# Shaping an antibody against an HNH motif protein

The target was a protein from Peptostreptococcus porci that contains the HNH endonuclease signature motif. The site at issue combined helical segments with their adjoining loops and was rich in charged side chains. All structures and binding effects described here were predicted by computation, and none were measured.

Target sequence: MDNKTLQKLINWTREGKTYRCYQLNQWRGKNGIRNQALARDRYECQDCAKLGKYSKAVEVHHIKELKTHPHLFLNLDNVVCLCKECHNKRHDRDQRGGSKKIKKFENIERW

Starting antibody variable domains: VH: DVQLQESGPGLVKPSQSLSLTCTVTGYSITGISYWNWIRQFPGNELEWMGYIRSNGFTLYNPSLKSRISITRDTSKNQFFLQLNPVTTEDTATYYCARYDRKTSQLAYWGQGTLVTVSA VL: DIKMTQSPSLMSASPGEKVTMTCSASSSINYSYWYQQKPRSSPKPWIYLTSNLASGVPARFSGSGSGTSYSLTISSMEAEDAATYYCQQSYSRPETFGAGTKLEIK

Backbone model:
């Protein structure tokens, strides 16, 4: 990833415009990271596979999140393919380390 | 450097069980990968039969569902195909193959073994 | 199951001719994969992710396509290119192959 793209990711994330990061051709294009990761993982949910189950992967989840590791956003080793259910479970686990209070989330953008 | 080799009986009678072994050298079958069986019929049609993952999870072609079993022996670095019962329509050349995550392709194939199902 | 239809089933080409063979999927597959097979040999990986050449594949080969329509092209036929070529999808289980295009040298 060149420095120009990295700066865009940083700026958009600070501006609350993370959806633009996911609109990059390098991410969502035919030969972007999302499509490469899905093919690499054979369109199979990797968390289901660890449990001895088959489910089709429809989400590409960042292991290290964009906010803290923008330099890994386009790195294939930093993504794992998941079904919708397992993707939601990872989001819940990633958010448990904080407050006991439950916040209502509307229009949550996927990462 | 990775090599796969099929072995087993070349002749099986109808209604009996077909059993094949794939011996892998140059790579551990417990490494992250998918270990596949593919067959090629006399008319040259290729059929993906199923795989066993490095963690032991299996997935089969629905066309073979109740007849197929893929297992492994990690101490011998081998994985196995069992097809039971067989008919003459199961006559084919059987290949084992390893999926490569970098290319997303079945990149490593054995040389194949012909199995004839005949009375 | 996604059906892969290859055309033509058989073709011939003289040395130096451009060769194009096609592969059509019954539904969208994102990427095609190609294998070369010669008599008494196992299939060899040839093209992956639609357009990438497998290791050792000559630069005269290329792949293209999207959606349901894919092709393999040889810019200038050589005698060693005579073989059967299979396309494959890995988007949906079961994985499926085309019936092959047999390419002969004239």
């Amino acid at each position: 990833m060149d420095n120009k793209t990295l700066q865009k990711l940083i700026n958009w994330t600070r501006e609350g415009k993370t959806y633009r990061c996911y609109q990059l051709n390098q991410w969502r294009g035919k030969n972007g990271i999302r499509n490469q990761a899905l093919a690499r993982d054979r369109y199979e949910c990797q968390d289901c596979a660890k449990l001895g189950k088959y489910s089709k992967a429809v989400e590409v989840h960042h292991i290290k999140e964009l906010k803290t590791h923008p330099h890994l956003f386009l790195n294939l080793d930093n993504v794992v393919c998941l079904c919708k259910e397992c993707h939601n479970k990872r989001h819940d686990r990633d958010q448990r380390g904080g407050s006991k209070k439950i916040k209502k989330f509307e229009n949550i953008e996927r990462w | 450097d990775v090599q796969l080799q099929e072995s087993g009986p070349g002749l099986v009678k109808p209604s009996q069980s077909l059993s094949l072994t794939c011996t892998v050298t140059g790579y551990s079958i417990t490494g992250i990968s998918y270990w596949n069986w593919i067959r090629q019929f006399p008319g040259n049609e290729l059929e993906w039969m199923g795989y066993i993952r490095s963690n032991g999870f299996t997935l089969y072609n629905p066309s073979l569902k109740s007849r197929i079993s893929i297992t492994r022996d990690t101490s011998k670095n081998q994985f196995f195909l069992q097809l039971n019962p067989v008919t003459t329509e199961d006559t084919a050349t059987y290949y084992c193959a390893r999926y490569d995550r970098k290319t997303s392709q079945l990149a490593y194939w054995g040389q194949g073994t012909l199995v004839t199902v005949s009375a | 199951d996604i059906k892969m239809t290859q055309s033509p089933s058989l073709m011939s080409a003289s040395p130096g001719e451009k060769v194009t063979m096609t592969c059509s999927a019954s539904s969208s597959i994102n990427y095609s994969y190609w294998y070369q097979q010669k008599p008494r040999s196992s299939p060899k990986p040839w093209i992956y992710l639609t357009s990438n050449l497998a290791s050792g594949v000559p630069a005269r080969f290329s792949g293209s396509g999207s959606g349901t329509s894919y092709s393999l092209t040889i810019s200038s036929m050589e005698a060693e290119d005579a073989a059967t070529y299979y396309c494959q999808q890995s988007y949906s289980r079961p994985e499926t192959f085309g019936a092959g295009t047999k390419l002969e040298i004239k």

Numbering runs sequentially along each chain. Antibody residues are marked heavy or light, and unmarked residues belong to the target. In the starting model, both chains met the loop formed by Arg42, Tyr43 and Glu44. Light CDR1 and heavy CDR3 covered the helix before it, while heavy CDR2 reached along to Tyr54.

1. When introduced into the starting antibody, heavy Y99F improved predicted binding. In heavy CDR3, the tyrosine had rested against Arg42 and hydrogen-bonded to the backbone of Ala39 and Arg40. Phenylalanine, lacking the hydroxyl, gave up those bonds and lay against both arginines, while light Tyr91 lost a backbone hydrogen bond to Lys56. The fit of the ring apparently mattered more than its hydroxyl. This candidate became the working design.

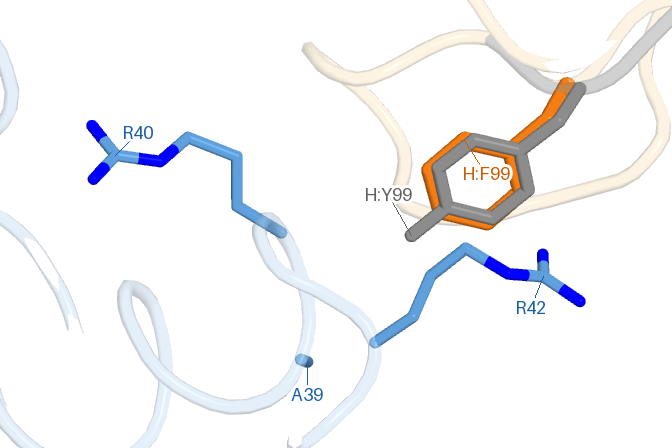
Heavy Y99F with target Ala39, Arg40 and Arg42, showing the old side chain in gray, the new one in orange and target residues in blue. Here and below, any dashes link polar atoms that lie close in one sampled model; a bond that most other predictions lack is treated as absent in the text.

2. Taken alone, heavy I32R was expected to bind about as tightly as the working design. The isoleucine in heavy CDR1 had made no lasting contact, and the longer arginine only grazed Gln46, probably too lightly to matter. Isoleucine stayed.

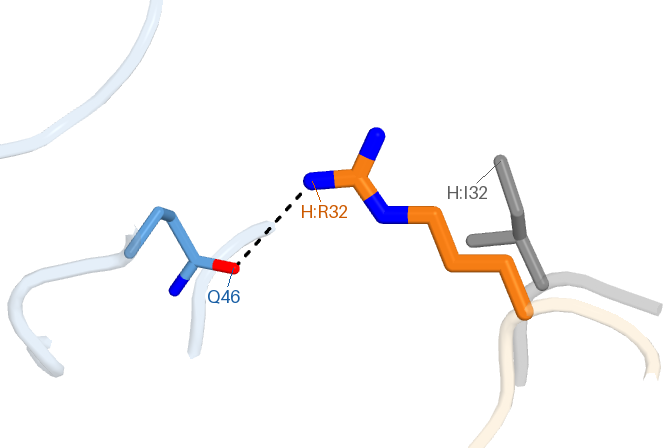
Heavy I32R with target Gln46.

3. The light R93E candidate was compared with the working design, and its predicted binding was judged roughly equivalent. The arginine in light CDR3 had formed a salt bridge with Glu44 and a hydrogen bond to the Arg42 backbone, but also sat near that residue's positive charge. Glutamate merely brushed Tyr54. Losing attraction and repulsion together may have balanced out, and the substitution was set aside.

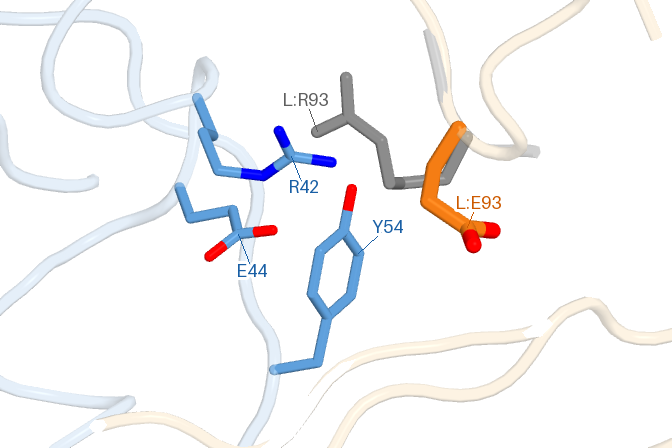
Light R93E with target Arg42, Glu44 and Tyr54.

4. With light E95D in place, the candidate was predicted to outperform the working design. Both acids formed a salt bridge from light CDR3 to Arg42, so the contacts alone did not explain the gain. Aspartate is one carbon shorter and may have held the charge in a better position. It joined the working design.

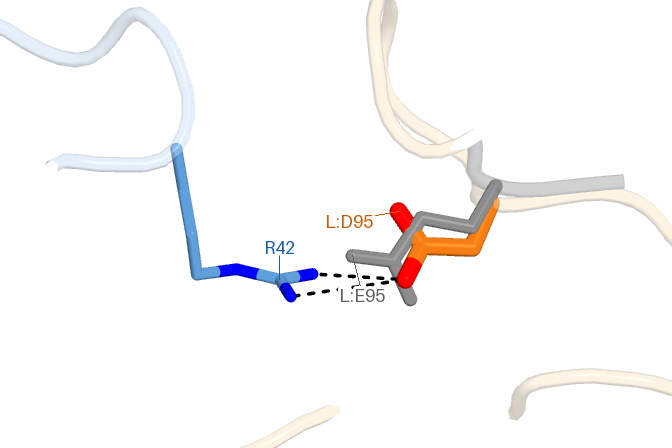
Light E95D with target Arg42.

5. Making heavy F99I was predicted to weaken binding. Phenylalanine had touched both Arg40 and Arg42, whereas isoleucine reached only Arg42. Heavy Tyr51 also lost its packing against Arg42, as did heavy Arg53 against Ala49. A flat ring seemed to fill this space better than a branched chain, and phenylalanine stayed.

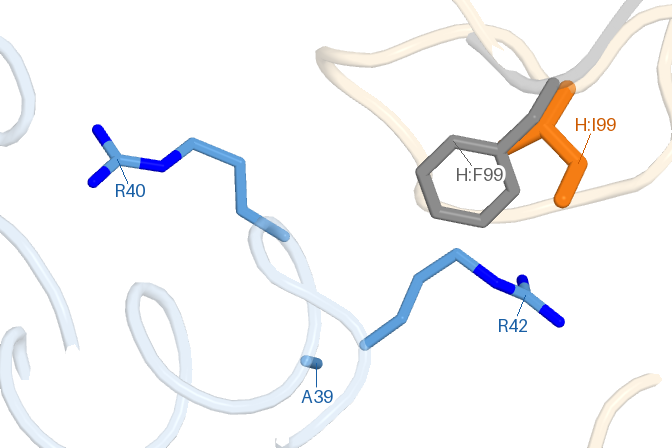
Heavy F99I with target Ala39, Arg40 and Arg42.

6. Introduced into the working design, heavy Y34H impaired modelled binding. Both rings lay against Arg42 from heavy CDR1, leaving no obvious cause in the contacts. Histidine's smaller ring is generally a poorer partner for a positive charge, which may have counted here. Tyrosine was kept.

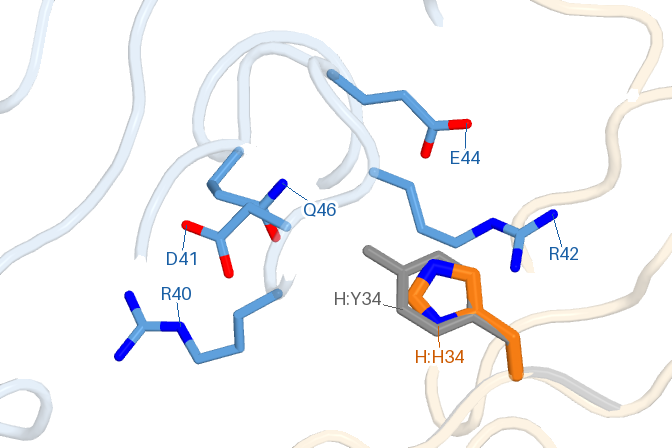
Heavy Y34H with target Arg40, Asp41, Arg42, Glu44 and Gln46.

7. On its own, heavy S104D was expected to make binding far weaker. Like the serine in heavy CDR3, aspartate touched Ala39 and hydrogen-bonded to the Arg40 backbone, so no lost contact accounted for the drop. A larger, charged group pressed against the helix may have been crowded or costly to strip of water. The substitution was dropped.

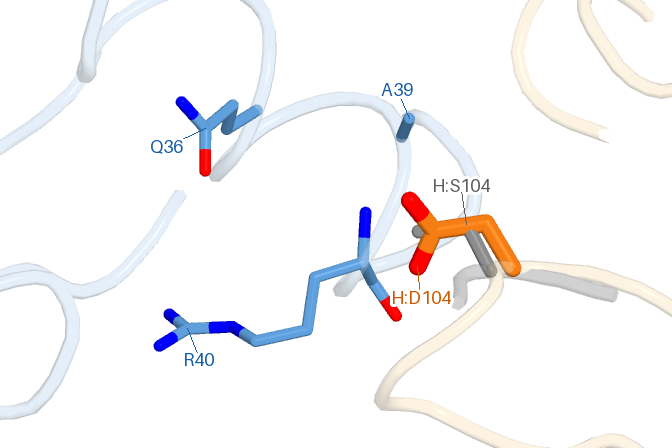
Heavy S104D with target Gln36, Ala39 and Arg40.

8. Set against the working design, heavy Y51E was judged about equal in computed binding. The tyrosine in heavy CDR2 had packed against Arg42 and Glu44 and hydrogen-bonded to the latter. Glutamate gained a salt bridge to Arg42 but sat near the like charge of Glu44. Heavy Arg53 traded its contacts with Gln46 and Ala49 for a salt bridge to Glu44, heavy Asn55 bonded to the Ala49 backbone, and heavy Phe57 left Lys53. Gains and losses apparently cancelled, and tyrosine stayed.

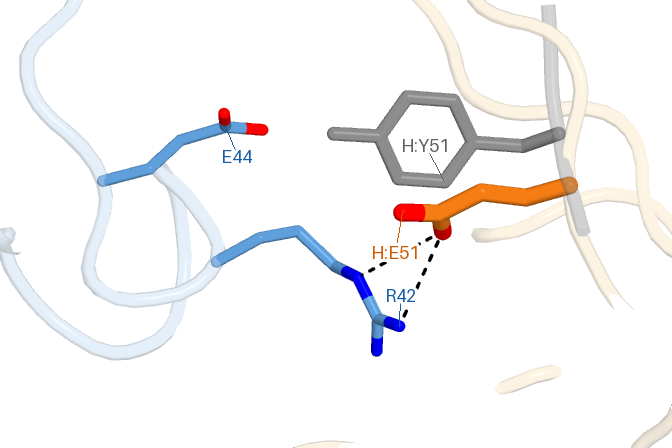
Heavy Y51E with target Arg42 and Glu44.

9. Against heavy Y34S + heavy R53S + heavy L59W + light Y31V, the working design remained the better predicted binder. Heavy Ser34 replaced ring packing on Arg42 with a hydrogen bond, heavy Ser53 let go of Gln46 and Ala49, and heavy Trp59 met Tyr54 as leucine had. Light Val31 only skimmed Tyr43, where tyrosine had covered Asn35 and Ala39 and bonded to the Lys30 backbone. New hydrogen bonds appeared elsewhere, but heavy Ser104 lost its bond to Arg40 and heavy Phe57 left Tyr54. Shrinking several large side chains probably cost packing, though no single substitution could be blamed. None was kept.

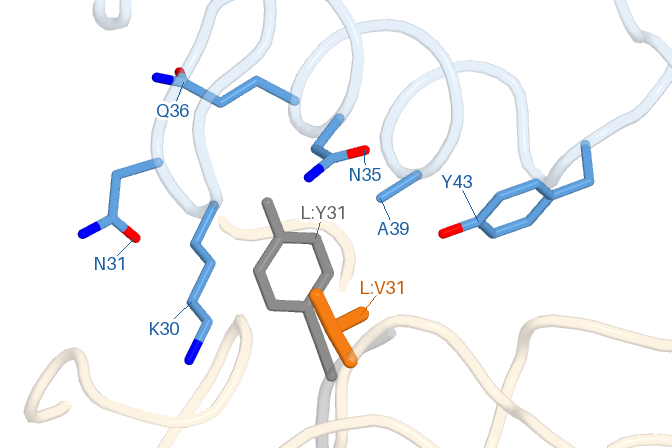
Light Y31V with target Lys30, Asn35, Ala39, Tyr43 and neighbors.

10. When placed in light CDR1, light Y31W reduced predicted binding. Tyrosine had bonded to the Lys30 backbone and packed against Asn35 and Ala39. Tryptophan instead lay against Lys30, Asn31 and Asn35 and bonded to the Asn35 backbone. These contacts may not have compensated for leaving Ala39, and the candidate was discarded.

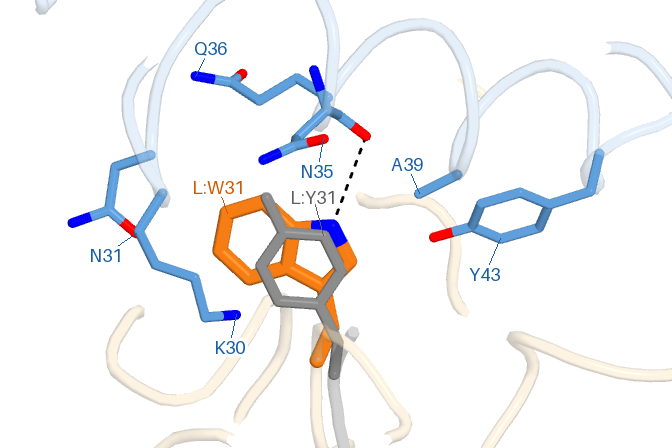
Light Y31W with target Lys30, Asn31, Asn35, Ala39 and neighbors.

11. Taken alone, the light Y91W candidate was expected to bind less tightly than the working design. Either ring packed against Tyr43 from light CDR3, so the contacts left the loss unexplained. Tryptophan's extra bulk found no new partner, and tyrosine stayed.

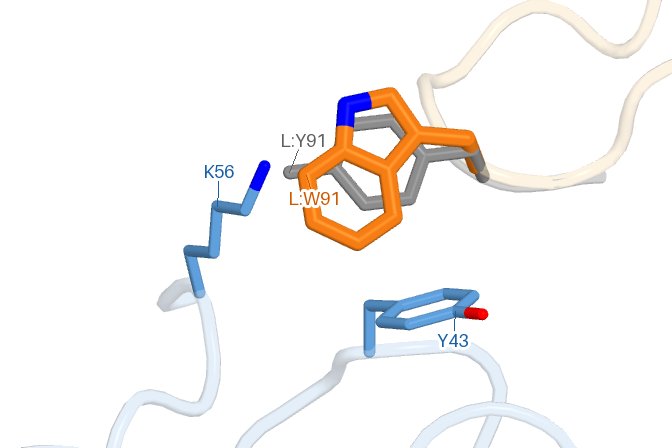
Light Y91W with target Tyr43 and Lys56.

12. The candidate with heavy I32R + heavy L106F + light N30D + light Y31F was weighed against the working design, and its predicted binding was judged better. Light Asp30 kept asparagine's hydrogen bond to Tyr43 and added packing there. Light Phe31 lost the bond to the Lys30 backbone but covered Gln36 as well as Asn35 and Ala39. Heavy Arg32 and heavy Phe106, at positions previously without lasting contact, just reached Gln46 and Arg42 respectively. Light Ser66 in the framework settled against Lys30, while light Arg93 lost its salt bridge to Glu44. Broader packing by light CDR1 was a plausible cause, but the credit could not be assigned. All four substitutions entered the working design.

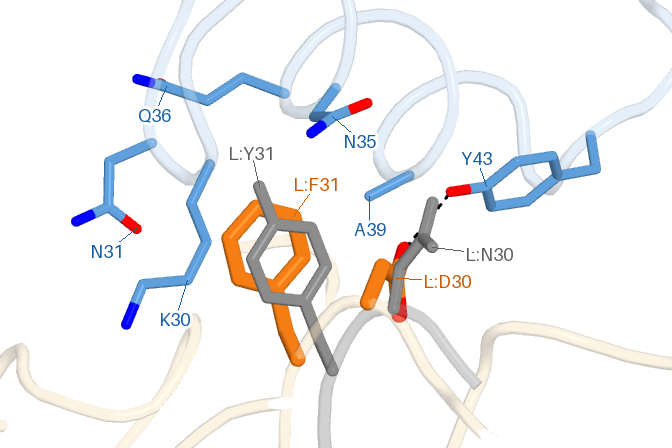
Light Y31F + light N30D with target Lys30, Asn31, Asn35, Gln36, Ala39 and Tyr43.

13. Adopting heavy Y34W + heavy N55S + heavy F99N + light Y91H was predicted to leave the working design far ahead. Heavy Trp34 kept Arg42, added packing on Asp41 and bonded to Glu44. Heavy Asn99 and light His91 still touched Arg42 and Tyr43 respectively, each adding a hydrogen bond, while heavy Ser55 lost the bond to the Ala49 backbone. Light Arg93 regained its salt bridge, but light Asp30 stopped packing on Tyr43 and light Ser90 lost a bond to Arg42. The new polar contacts perhaps could not repay disturbing the rings around Arg42, although the individual effects were inseparable. The set was rejected.

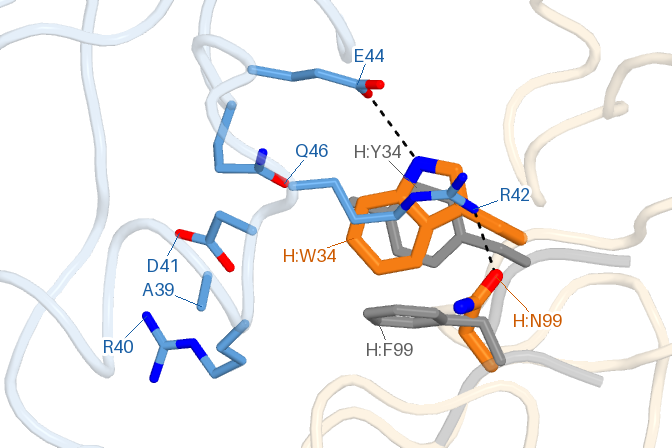
Heavy Y34W + heavy F99N with target Arg40, Asp41, Arg42, Glu44 and neighbors.

14. With heavy N55D made, the antibody was predicted to bind about equally well. The asparagine in heavy CDR2 had hydrogen-bonded to the Ala49 backbone, while aspartate made only faint contact with Ala49 and Gly52. Heavy Arg53 also lost its bond to Gln46, suggesting that these bonds contributed little overall. Asparagine stayed.

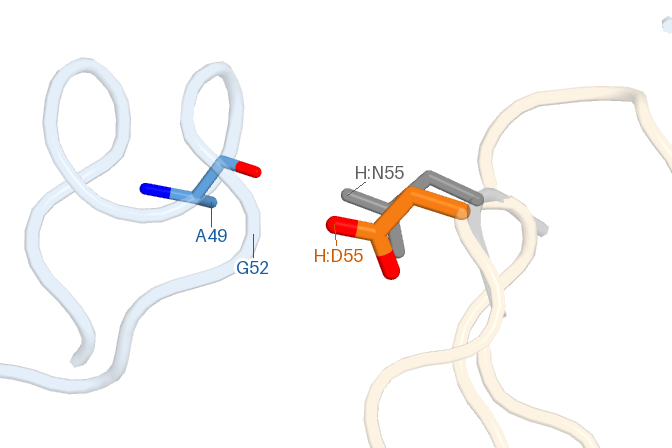
Heavy N55D with target Ala49 and Gly52, the old binder superimposed on the new pose.

15. Introduced together, heavy S104Q + light F31Q + light Y33L + light Y91M impaired computed binding. Heavy Gln104 touched Ala39 and Arg40 without serine's bond to the backbone. Light Gln31 abandoned the helix for a hydrogen bond to Tyr43, light Leu33 lost a glancing contact with Ala39, and light Met91 still packed against Tyr43. Among other shifts, heavy Tyr34 engaged Glu44, while heavy Tyr51 left Arg42 and light Ser66 left Lys30. A poorer fit along the helix may have been responsible, though no substitution was isolated. None was carried forward.

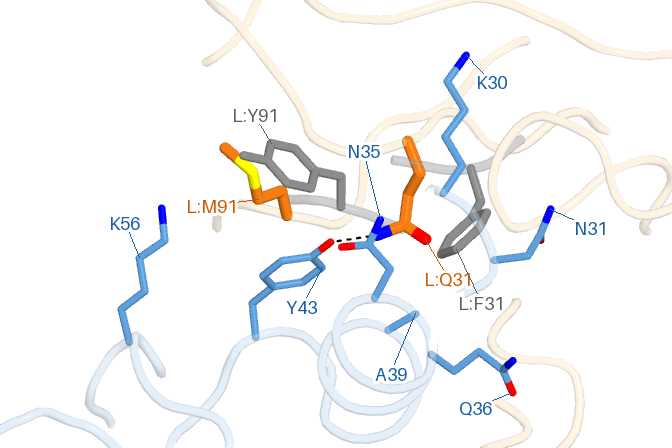
Light F31Q + light Y91M with target Asn35, Gln36, Ala39, Tyr43 and neighbors.

16. By itself, heavy S104H was expected to weaken binding greatly. Serine had touched Ala39 and hydrogen-bonded to the Arg40 backbone. Histidine spread across Gln36, Ala39 and Arg40 but lost that bond. Since aspartate had kept the bond and also fared very poorly, limited room seemed the likelier shared explanation. Serine stayed.

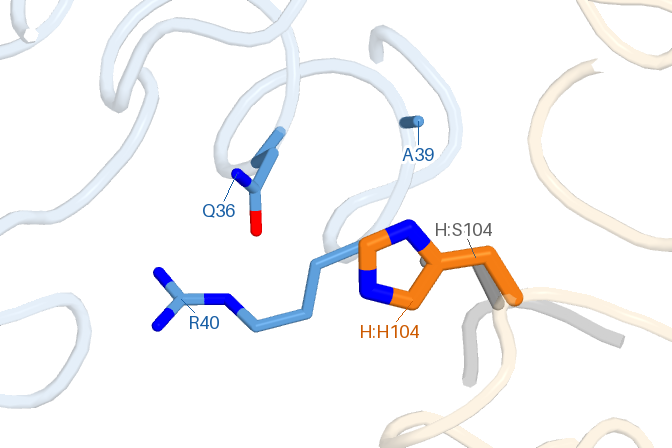
Heavy S104H with target Gln36, Ala39 and Arg40.

The best design overall was candidate 12, carrying heavy I32R + heavy Y99F + heavy L106F + light N30D + light Y31F + light E95D. It was predicted to bind far better than the starting antibody, and its interface was modelled with confidence.

Final sequences: VH: DVQLQESGPGLVKPSQSLSLTCTVTGYSITGRSYWNWIRQFPGNELEWMGYIRSNGFTLYNPSLKSRISITRDTSKNQFFLQLNPVTTEDTATYYCARFDRKTSQFAYWGQGTLVTVSA VL: DIKMTQSPSLMSASPGEKVTMTCSASSSIDFSYWYQQKPRSSPKPWIYLTSNLASGVPARFSGSGSGTSYSLTISSMEAEDAATYYCQQSYSRPDTFGAGTKLEIK

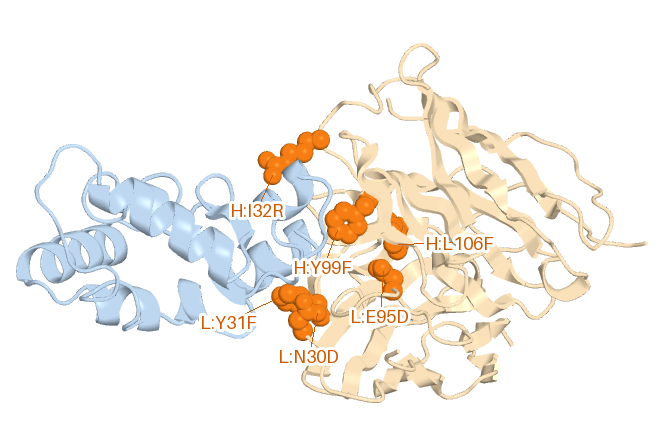
The whole final complex, with the target in pale blue, the antibody in pale orange and side chains that differ from the start as orange spheres.

For this target, the predictions favor surrounding Arg42 with aromatic rings and an acid: tyrosine at heavy 34, phenylalanine at heavy 99 and aspartate at light 95, with either tyrosine or glutamate at heavy 51. Along the helix, they favor a small serine at heavy 104 and a ring at light 31 that reaches both Asn35 and Ala39. Tyr43 is served by light Tyr91 and light Asp30, although that aspartate, like light Phe31, was assessed only in combination. Heavy Phe57 and heavy Leu59 cover Tyr54, and heavy Arg101 pairs with Asp41, but none was varied alone.

Heavy 32, heavy 55 and light 93 each tolerated a change of charge. The predictions argue most strongly against enlarging heavy 104, and also against removing the ring at heavy 99, placing histidine at heavy 34, or putting tryptophan at light 31 or light 91. Added hydrogen bonds were no reliable guide to better predicted binding, which seemed to depend more on side chains of a suitable size and shape.